Client: The target is a SWIM-type domain-containing protein, or possibly one domain of it: MVKLKVSSQVRRKGYTIFKSNGVKIALETNERIHFNVKGENEEHFVIFDKKRKKFSCDCQFFALHEKPCSHIYAAYLFLKSSKRL

The starting nanobody, numbered sequentially along its chain, is: QVQLQESGGGLVQAGGSLRLSCAASGGTYSVPTMAWFRQAPGKAREFAAGISWRTGRTDYEDSVKGRFTISRDNAKNTMYLQMNSLKPEDTAVYYCAASPVELLRLKVPQEFYDYWGKGTQVTVSS

A model of the two together, with the target as the first chain:
């Protein structure tokens, strides 16, 4: 079971993205799920590694901190709502 | 699994040219996005050039713009990197990379490219 530990701000932003239909699966392979996720100024890429059960994002927050961003949280909610976690 | 094999690396004098090739084969998924990354000694692997198979759209790292040209031969399923006006700082291992997703933005971290070649060494001497 994948659980993400995020701040309340990240949770709120991620939920808003998810509820506004801001998350789309671009492609799923045997190893990874690729997402396009709406951001404030541009679309972001999120990946979920199925074996490691880990998310990555191309946004600056994730690059600097290596912690779940709002885009990752939105993709997480997408997978959770689809019963794929 | 898609397999990528680079060739064309070697030793060249500054100001010279090389052409790298990457042959793609196998795999269940098409690879509409391909790129070259490079890793200089002591540095992280970084994007150098990318191309969309479907649109022909390209992108380049700023330091190689005007000197490097990425291209693709659909019939041979092979991607090329023409490198002109080579400098010592271009010395690196060059990696072919591919994604099964049409990436709207090509200049992204290496994690967003699923398939990788083993690399080919390019050494530019003074």
């Amino acid at each position: 079971m994948v659980k993400l530990k995020v701040s309340s701000q990240v949770r709120r932003k991620g939920y808003t993205i998810f509820k506004s239909n801001g998350v789309k699966i671009a492609l799923e392979t045997n190893e990874r799920i690729h997402f396009n996720v709406k951001g404030e100024n541009e679309e972001h890429f999120v990946i979920f590694d199925k074996k490691r059960k880990k998310f990555s994002c191309d946004c600056q927050f994730f690059a600097l901190h290596e912690k779940p961003c709002s885009h990752i949280y939105a993709a997480y909610l997408f997978l959770k709502s689809s019963k794929r976690l | 699994q898609v397999q990528l094999q680079e060739s064309g690396g070697g030793l060249v004098q500054a100001g010279g040219s090389l052409r790298l090739s990457c042959a793609a084969s196998g795999g269940t998924y098409s690879v509409p996005t391909m790129a070259w990354f490079r890793q200089a000694p002591g540095k992280a692997r970084e994007f150098a050039a990318g191309i969309s198979w479907r649109t022909g759209r390209t992108d380049y790292e700023d330091s190689v713009k005007g000197r490097f040209t990425i291209s693709r031969d659909n019939a041979k399923n092979t991607m090329y990197l023409q490198m002109n006006s080579l400098k010592p700082e271009d010395t690196a291992v060059y990696y072919c990379a591919a994604s099964p997703v049409e990436l709207l933005r090509l200049k992204v971290p290496q994690e967003f490219y699923d398939y990788w070649g083993k690399g080919t060494q390019v050494t530019v001497s003074s």

Consultant: All structures and binding outcomes here are computed predictions, not measurements.

Client: Is R105Y, in the binder's CDR3 loop, predicted to bind more weakly than the starting design, or more strongly?

Consultant: Much more weakly, the predictions say. R105 forms salt bridges with the target's E42 and D58, hydrogen-bonds to the backbone of E43 and rests against F45. With tyrosine, no reliable bound arrangement emerges. Presumably this acidic patch needs the long, positively charged side chain.

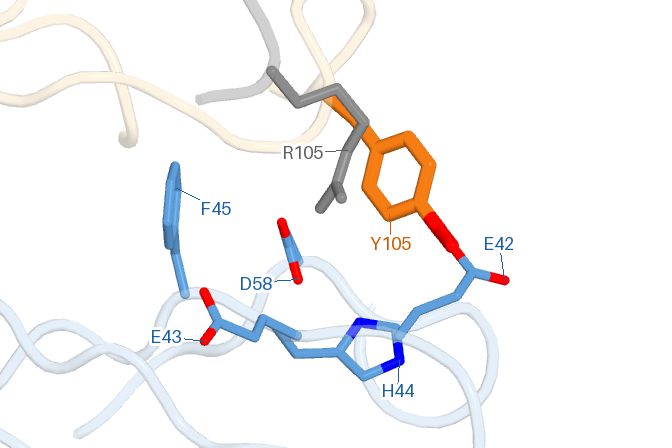
R105Y beside target E42, E43, F45 and D58, with the old side chain gray, the new one orange and target residues blue. These views use one predicted model apiece and draw its polar contacts as dashes; only those that persist from model to model count as bonds in the text.

Client: Gain, loss or no change from L103R, also in CDR3?

Consultant: No predicted change. Leucine lies against the target's F45. Arginine keeps that contact and adds a hydrogen bond to target H34, but the extra bond brings no clear benefit, so the starting sequence remains the working design.

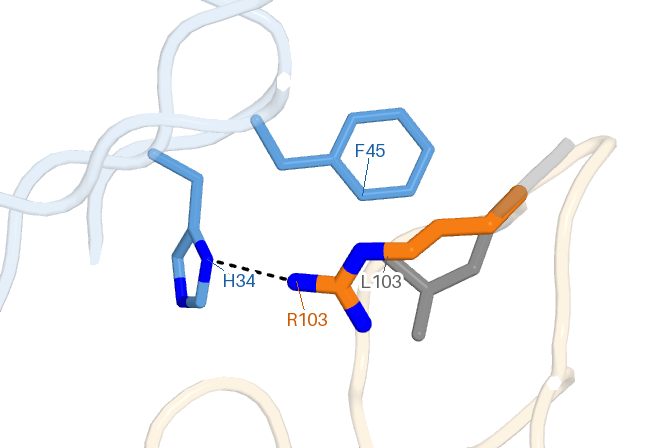
L103R with target H34 and F45.

Client: Is the interaction likely to be reinforced by E111I in CDR3?

Consultant: Yes, likely reinforced. E111 offers only a backbone hydrogen bond to the target's R32. Isoleucine preserves it and also packs against target I47 and S56, while the binder's L104 picks up contact with F45. A nonpolar side chain seems to suit this strand surface better than a charged one. E111I enters the working design.

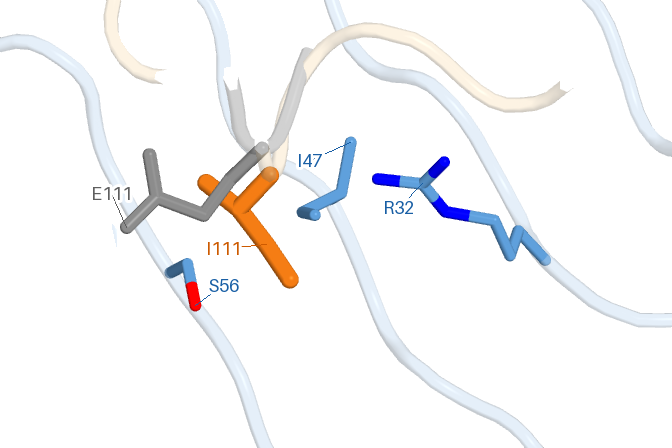
E111I with target R32, I47 and S56.

Client: Are Y29F in CDR1, L104P and I111E together expected to make this a weaker binder?

Consultant: Yes, far weaker in the model. Y29 touches the target's T29, whereas phenylalanine, lacking the hydroxyl, holds no lasting contact. Glutamate at 111 keeps the backbone bond but gives up I47 and S56. Proline at 104 still meets target F45, and the binder's V101 now does too. Undoing the earlier gain probably contributes, but this candidate cannot apportion the loss.

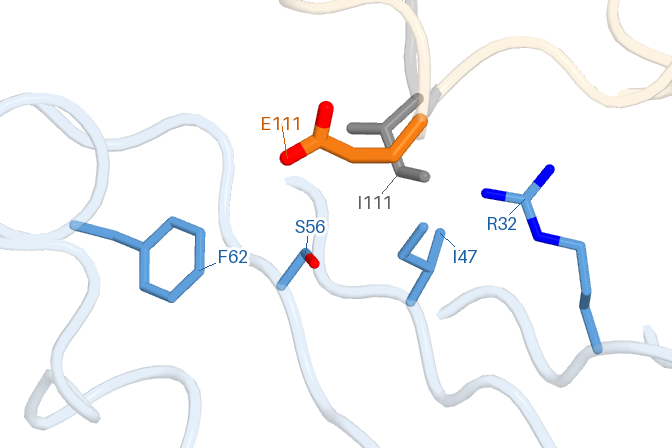
I111E with target R32, I47, S56 and F62.

Client: Is predicted binding with F112V weaker than in the working design, or stronger?

Consultant: Much weaker, most likely. The ring of F112, in CDR3, spans the target's F45, I47, S56, C57 and D58. With valine, the model finds no convincing complex. Valine is hydrophobic too, but is probably too small to cover that surface.

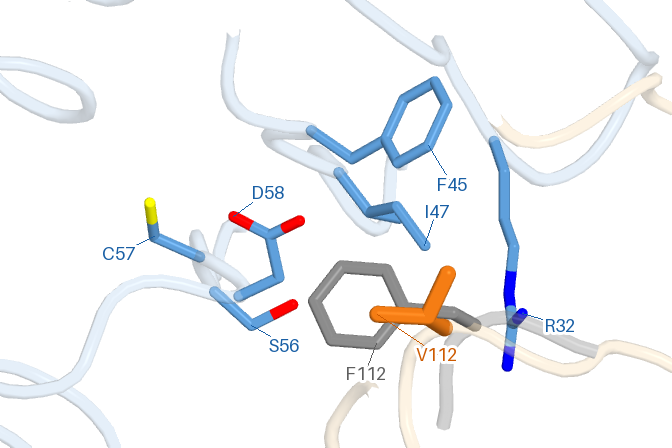
F112V with target F45, I47, S56, C57 and D58.

Client: With I111 in place, is L103R a gain, a loss or no change?

Consultant: Again no change is predicted. Arginine retains leucine's contact with target F45 and adds the hydrogen bond to H34, while the neighboring binder residue L104 loses its hold on F45. The working design keeps leucine at 103.

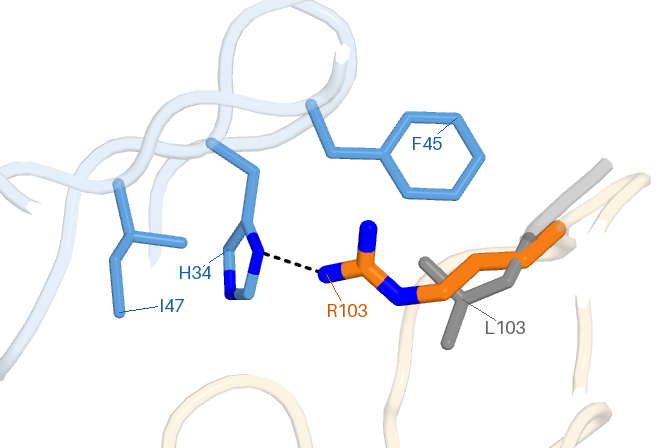
L103R with target H34, F45 and I47.

Client: Is Y113W likely to reinforce the interaction?

Consultant: No, it likely leaves it as is. This CDR3 tyrosine only grazes the target's R32, and tryptophan does the same. The larger ring finds no more surface to cover, and it is not adopted.

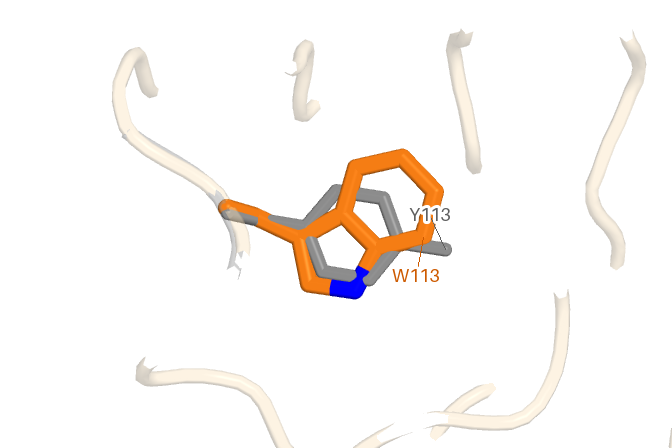
Y113W, with no target residue close enough to be drawn.

Client: Is P32K, in CDR1, predicted to make the nanobody a weaker binder?

Consultant: No, predicted binding is essentially unchanged. Neither proline nor lysine stays in contact with the target, so the new charge has no evident partner there. The working design keeps proline.

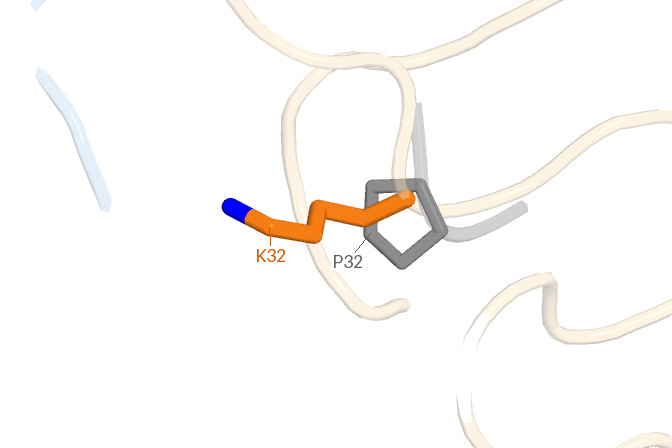
P32K, with no target residue near enough to show.

Client: Is a candidate with L103M, L104F and R105E expected to bind more weakly or more strongly?

Consultant: Far more weakly, by prediction. All three original residues lean on the target's F45, and R105 also pairs with E42 and D58. The candidate has no dependable binding geometry. Putting glutamate beside two target carboxylates is the obvious suspect, since like charges repel, though the other mutations may share the responsibility.

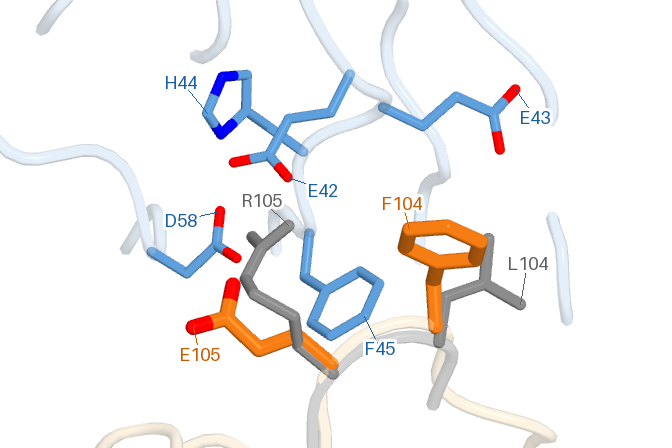
R105E and L104F, laid onto the earlier design's pose, with target E42, E43, F45 and D58.

Client: Gain, loss or no change from R105F?

Consultant: A large predicted loss. Phenylalanine could in principle pack against target F45, as arginine does, but it cannot form salt bridges with E42 and D58, and the model cannot place the binder with confidence. Alongside the tyrosine result, this suggests that aromatic bulk is no substitute for the charge.

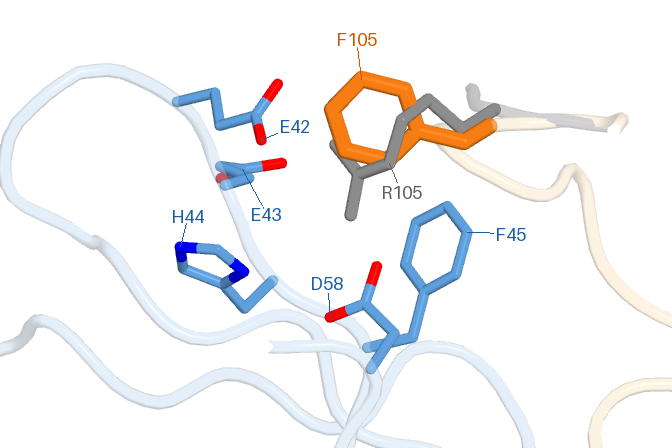
R105F, laid onto the earlier design's pose, with target E42, E43, F45 and D58.

Client: Is L104P alone likely to reinforce the interaction?

Consultant: No, likely neither reinforced nor undermined. Proline takes over leucine's contact with target F45. Elsewhere, the binder's P100 gains contact with H34, and I111 loses I47. The mutation is not kept, but its tolerance suggests that the earlier triple containing it suffered more from Y29F, I111E or the combination.

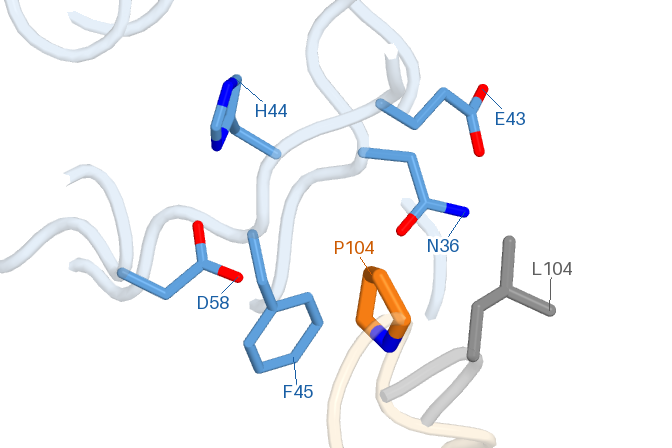
L104P with target N36, E43, H44 and F45.

Client: Is V101Q expected to make it a weaker binder?

Consultant: Yes, much weaker in the predictions. V101, in CDR3, nestles against the target's L27 and H34, and with glutamine no trustworthy complex appears. That spot probably calls for a compact nonpolar group, and glutamine is both longer and polar.

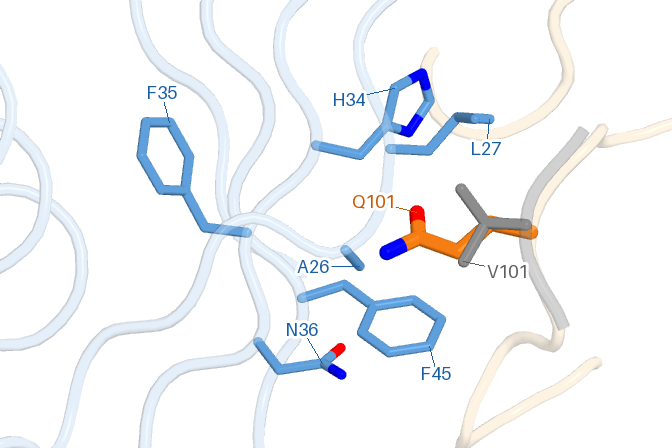
V101Q with target A26, L27, H34 and F45.

Client: With V31I in CDR1, combined with L103R and Y113W, is modelled binding weaker or stronger?

Consultant: Stronger, most likely. Binder position 31 has no sustained target contact with either residue, and W113 merely brushes target R32, as tyrosine does. R103 keeps the F45 contact and adds its bond to H34, while binder L104 slips off F45. L103R and Y113W are each neutral alone and V31I has no separate test, so the contacts don't explain the gain. All three join the working design.

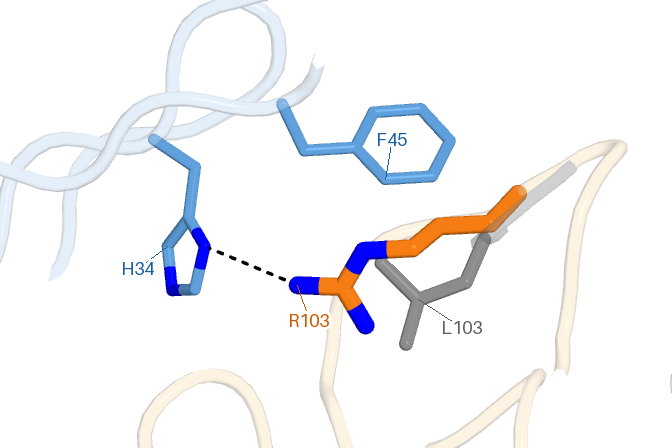
L103R with target H34 and F45.

Client: Gain, loss or no change from E102D, R103Y and I111T together?

Consultant: A predicted loss. Binder position 102 makes no stable contact with either acid. Tyrosine at 103 still meets target F45 but lacks the hydrogen bond to H34. The more polar threonine at 111 keeps the backbone bond to R32 but loses the packing against I47 and S56. Either sacrifice could matter, and this candidate doesn't separate them.

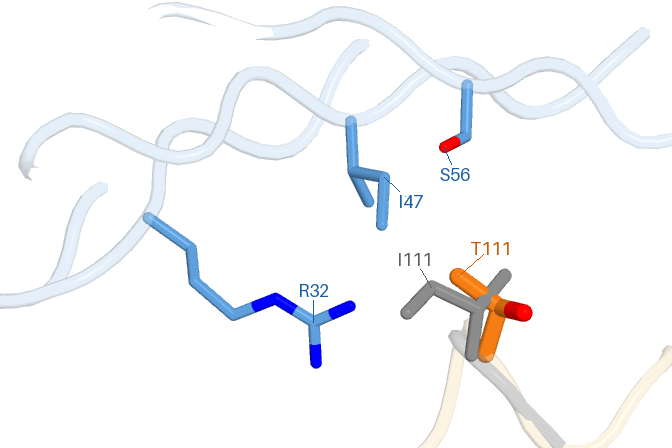
I111T with target R32, I47 and S56.

Client: Is I111V likely to reinforce the interaction?

Consultant: No, it is expected to stay about the same. Valine keeps the backbone bond to target R32 and the contact with I47, losing only S56. A slightly smaller nonpolar side chain apparently suffices, though the working design stays with isoleucine.

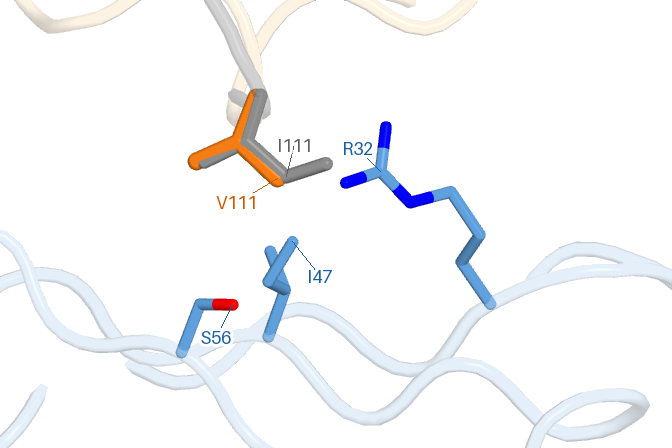
I111V with target R32, I47 and S56.

Client: Is L104S predicted to make this a weaker binder?

Consultant: No, a stronger one, as modelled. In the current working design, L104 has no persistent target contact, whereas serine hydrogen-bonds to the target's E43. Trading an idle hydrophobic group for a small hydroxyl with a partner plausibly explains the gain. L104S is carried forward.

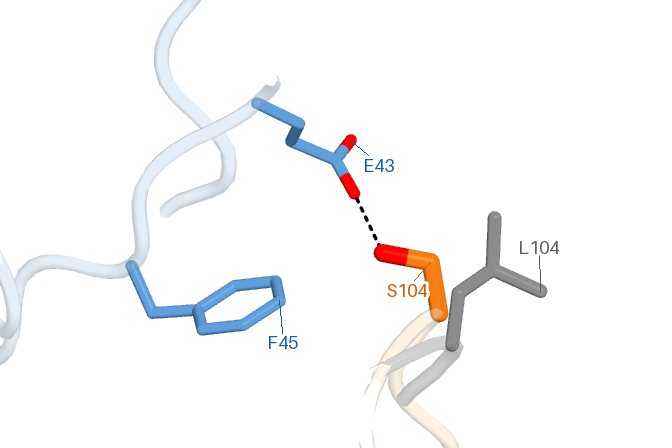
L104S with target E43 and F45.

Client: Is the P109H candidate predicted to bind more weakly than the working design, or more strongly?

Consultant: Probably neither; roughly equal. This CDR3 proline only skims the target's D58, and histidine makes no regular contact. The binder's I111 also loses S56, which again looks dispensable. Proline stays.

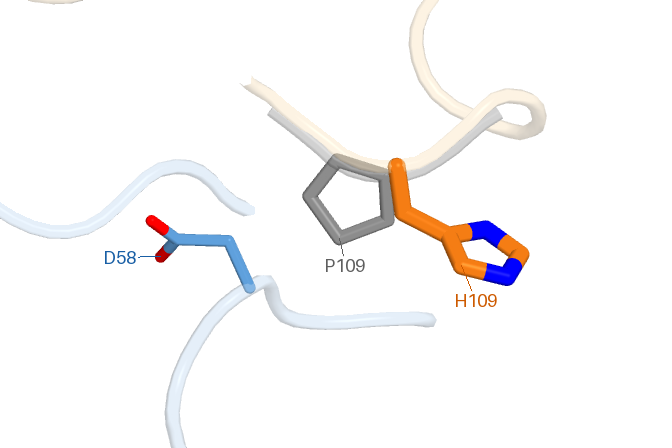
P109H with target D58.

Client: Gain, loss or no change from R103I?

Consultant: A large loss is predicted. Isoleucine still touches target F45, but the bond to H34 disappears, as does the bond between binder S104 and target E43. The binder's F112 also trades V46 for S56. The missing H34 bond is unlikely to be the whole story, since leucine lacks it too and matches arginine in earlier designs. Isoleucine branches close to the backbone and may unsettle the loop. Arginine stays.

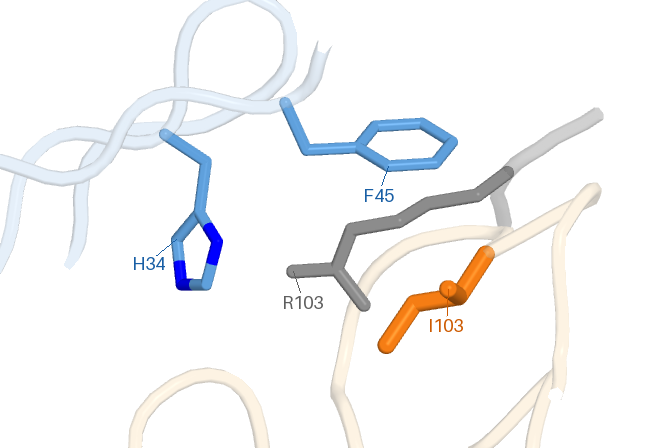
R103I with target H34 and F45.

Client: Is P100L likely to reinforce the interaction?

Consultant: No, likely undermined. Both residues pack against the target's L27, but with leucine the binder's D114 loses its packing against R32. Proline's rigid ring may help hold CDR3 in a shape that serves contacts further along the loop, so it is retained.

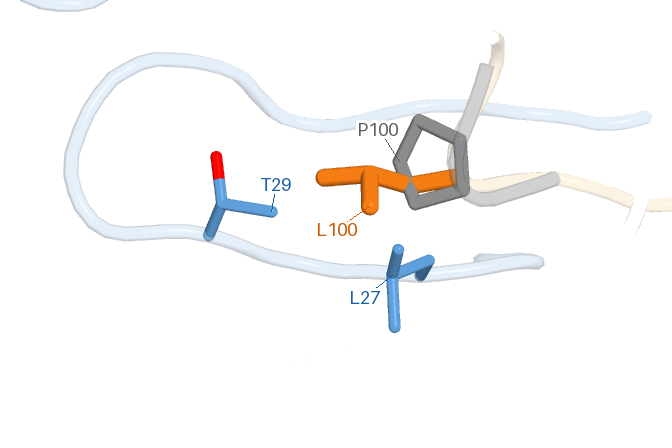
P100L with target L27 and T29.

Client: Which design is the best overall?

Consultant: The one carrying V31I, L103R, L104S, E111I and Y113W. It is predicted to bind far better than the start, with a confidently modelled interface: QVQLQESGGGLVQAGGSLRLSCAASGGTYSIPTMAWFRQAPGKAREFAAGISWRTGRTDYEDSVKGRFTISRDNAKNTMYLQMNSLKPEDTAVYYCAASPVERSRLKVPQIFWDYWGKGTQVTVSS

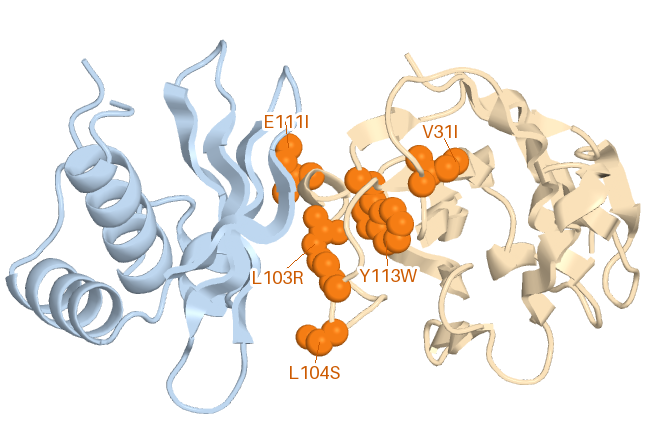
The final complex, with the target pale blue, the binder pale orange and side chains that differ from the start as orange spheres.

Client: What does this target want from a binder?

Consultant: The predictions favor a CDR3 that covers the strand surface around the target's F45 and reaches the acidic residues beside it. Three binder positions look essential: arginine at 105 for target E42 and D58, a large ring at 112 for the patch from F45 to I47 plus C57 and D58, and a compact nonpolar residue at 101 for L27 and H34.

Around these, they favor isoleucine or valine at 111 near target I47, serine at 104 for E43, and proline at 100 against L27. At 103, arginine reaches both H34 and F45, although its benefit appears only in combination. The modelled interface also has binder Y29 meeting target T29 and N30, V108 against F45, and D114 bonding to R32 and H34, though none of these is tested alone.

The changes to avoid are removing the positive charge at 105, shrinking 112 to valine, and placing glutamine at 101, isoleucine at 103, leucine at 100 or glutamate at 111. Single mutations at binder positions 32, 109 and 113, which have little or no target contact, leave predicted binding about where it is.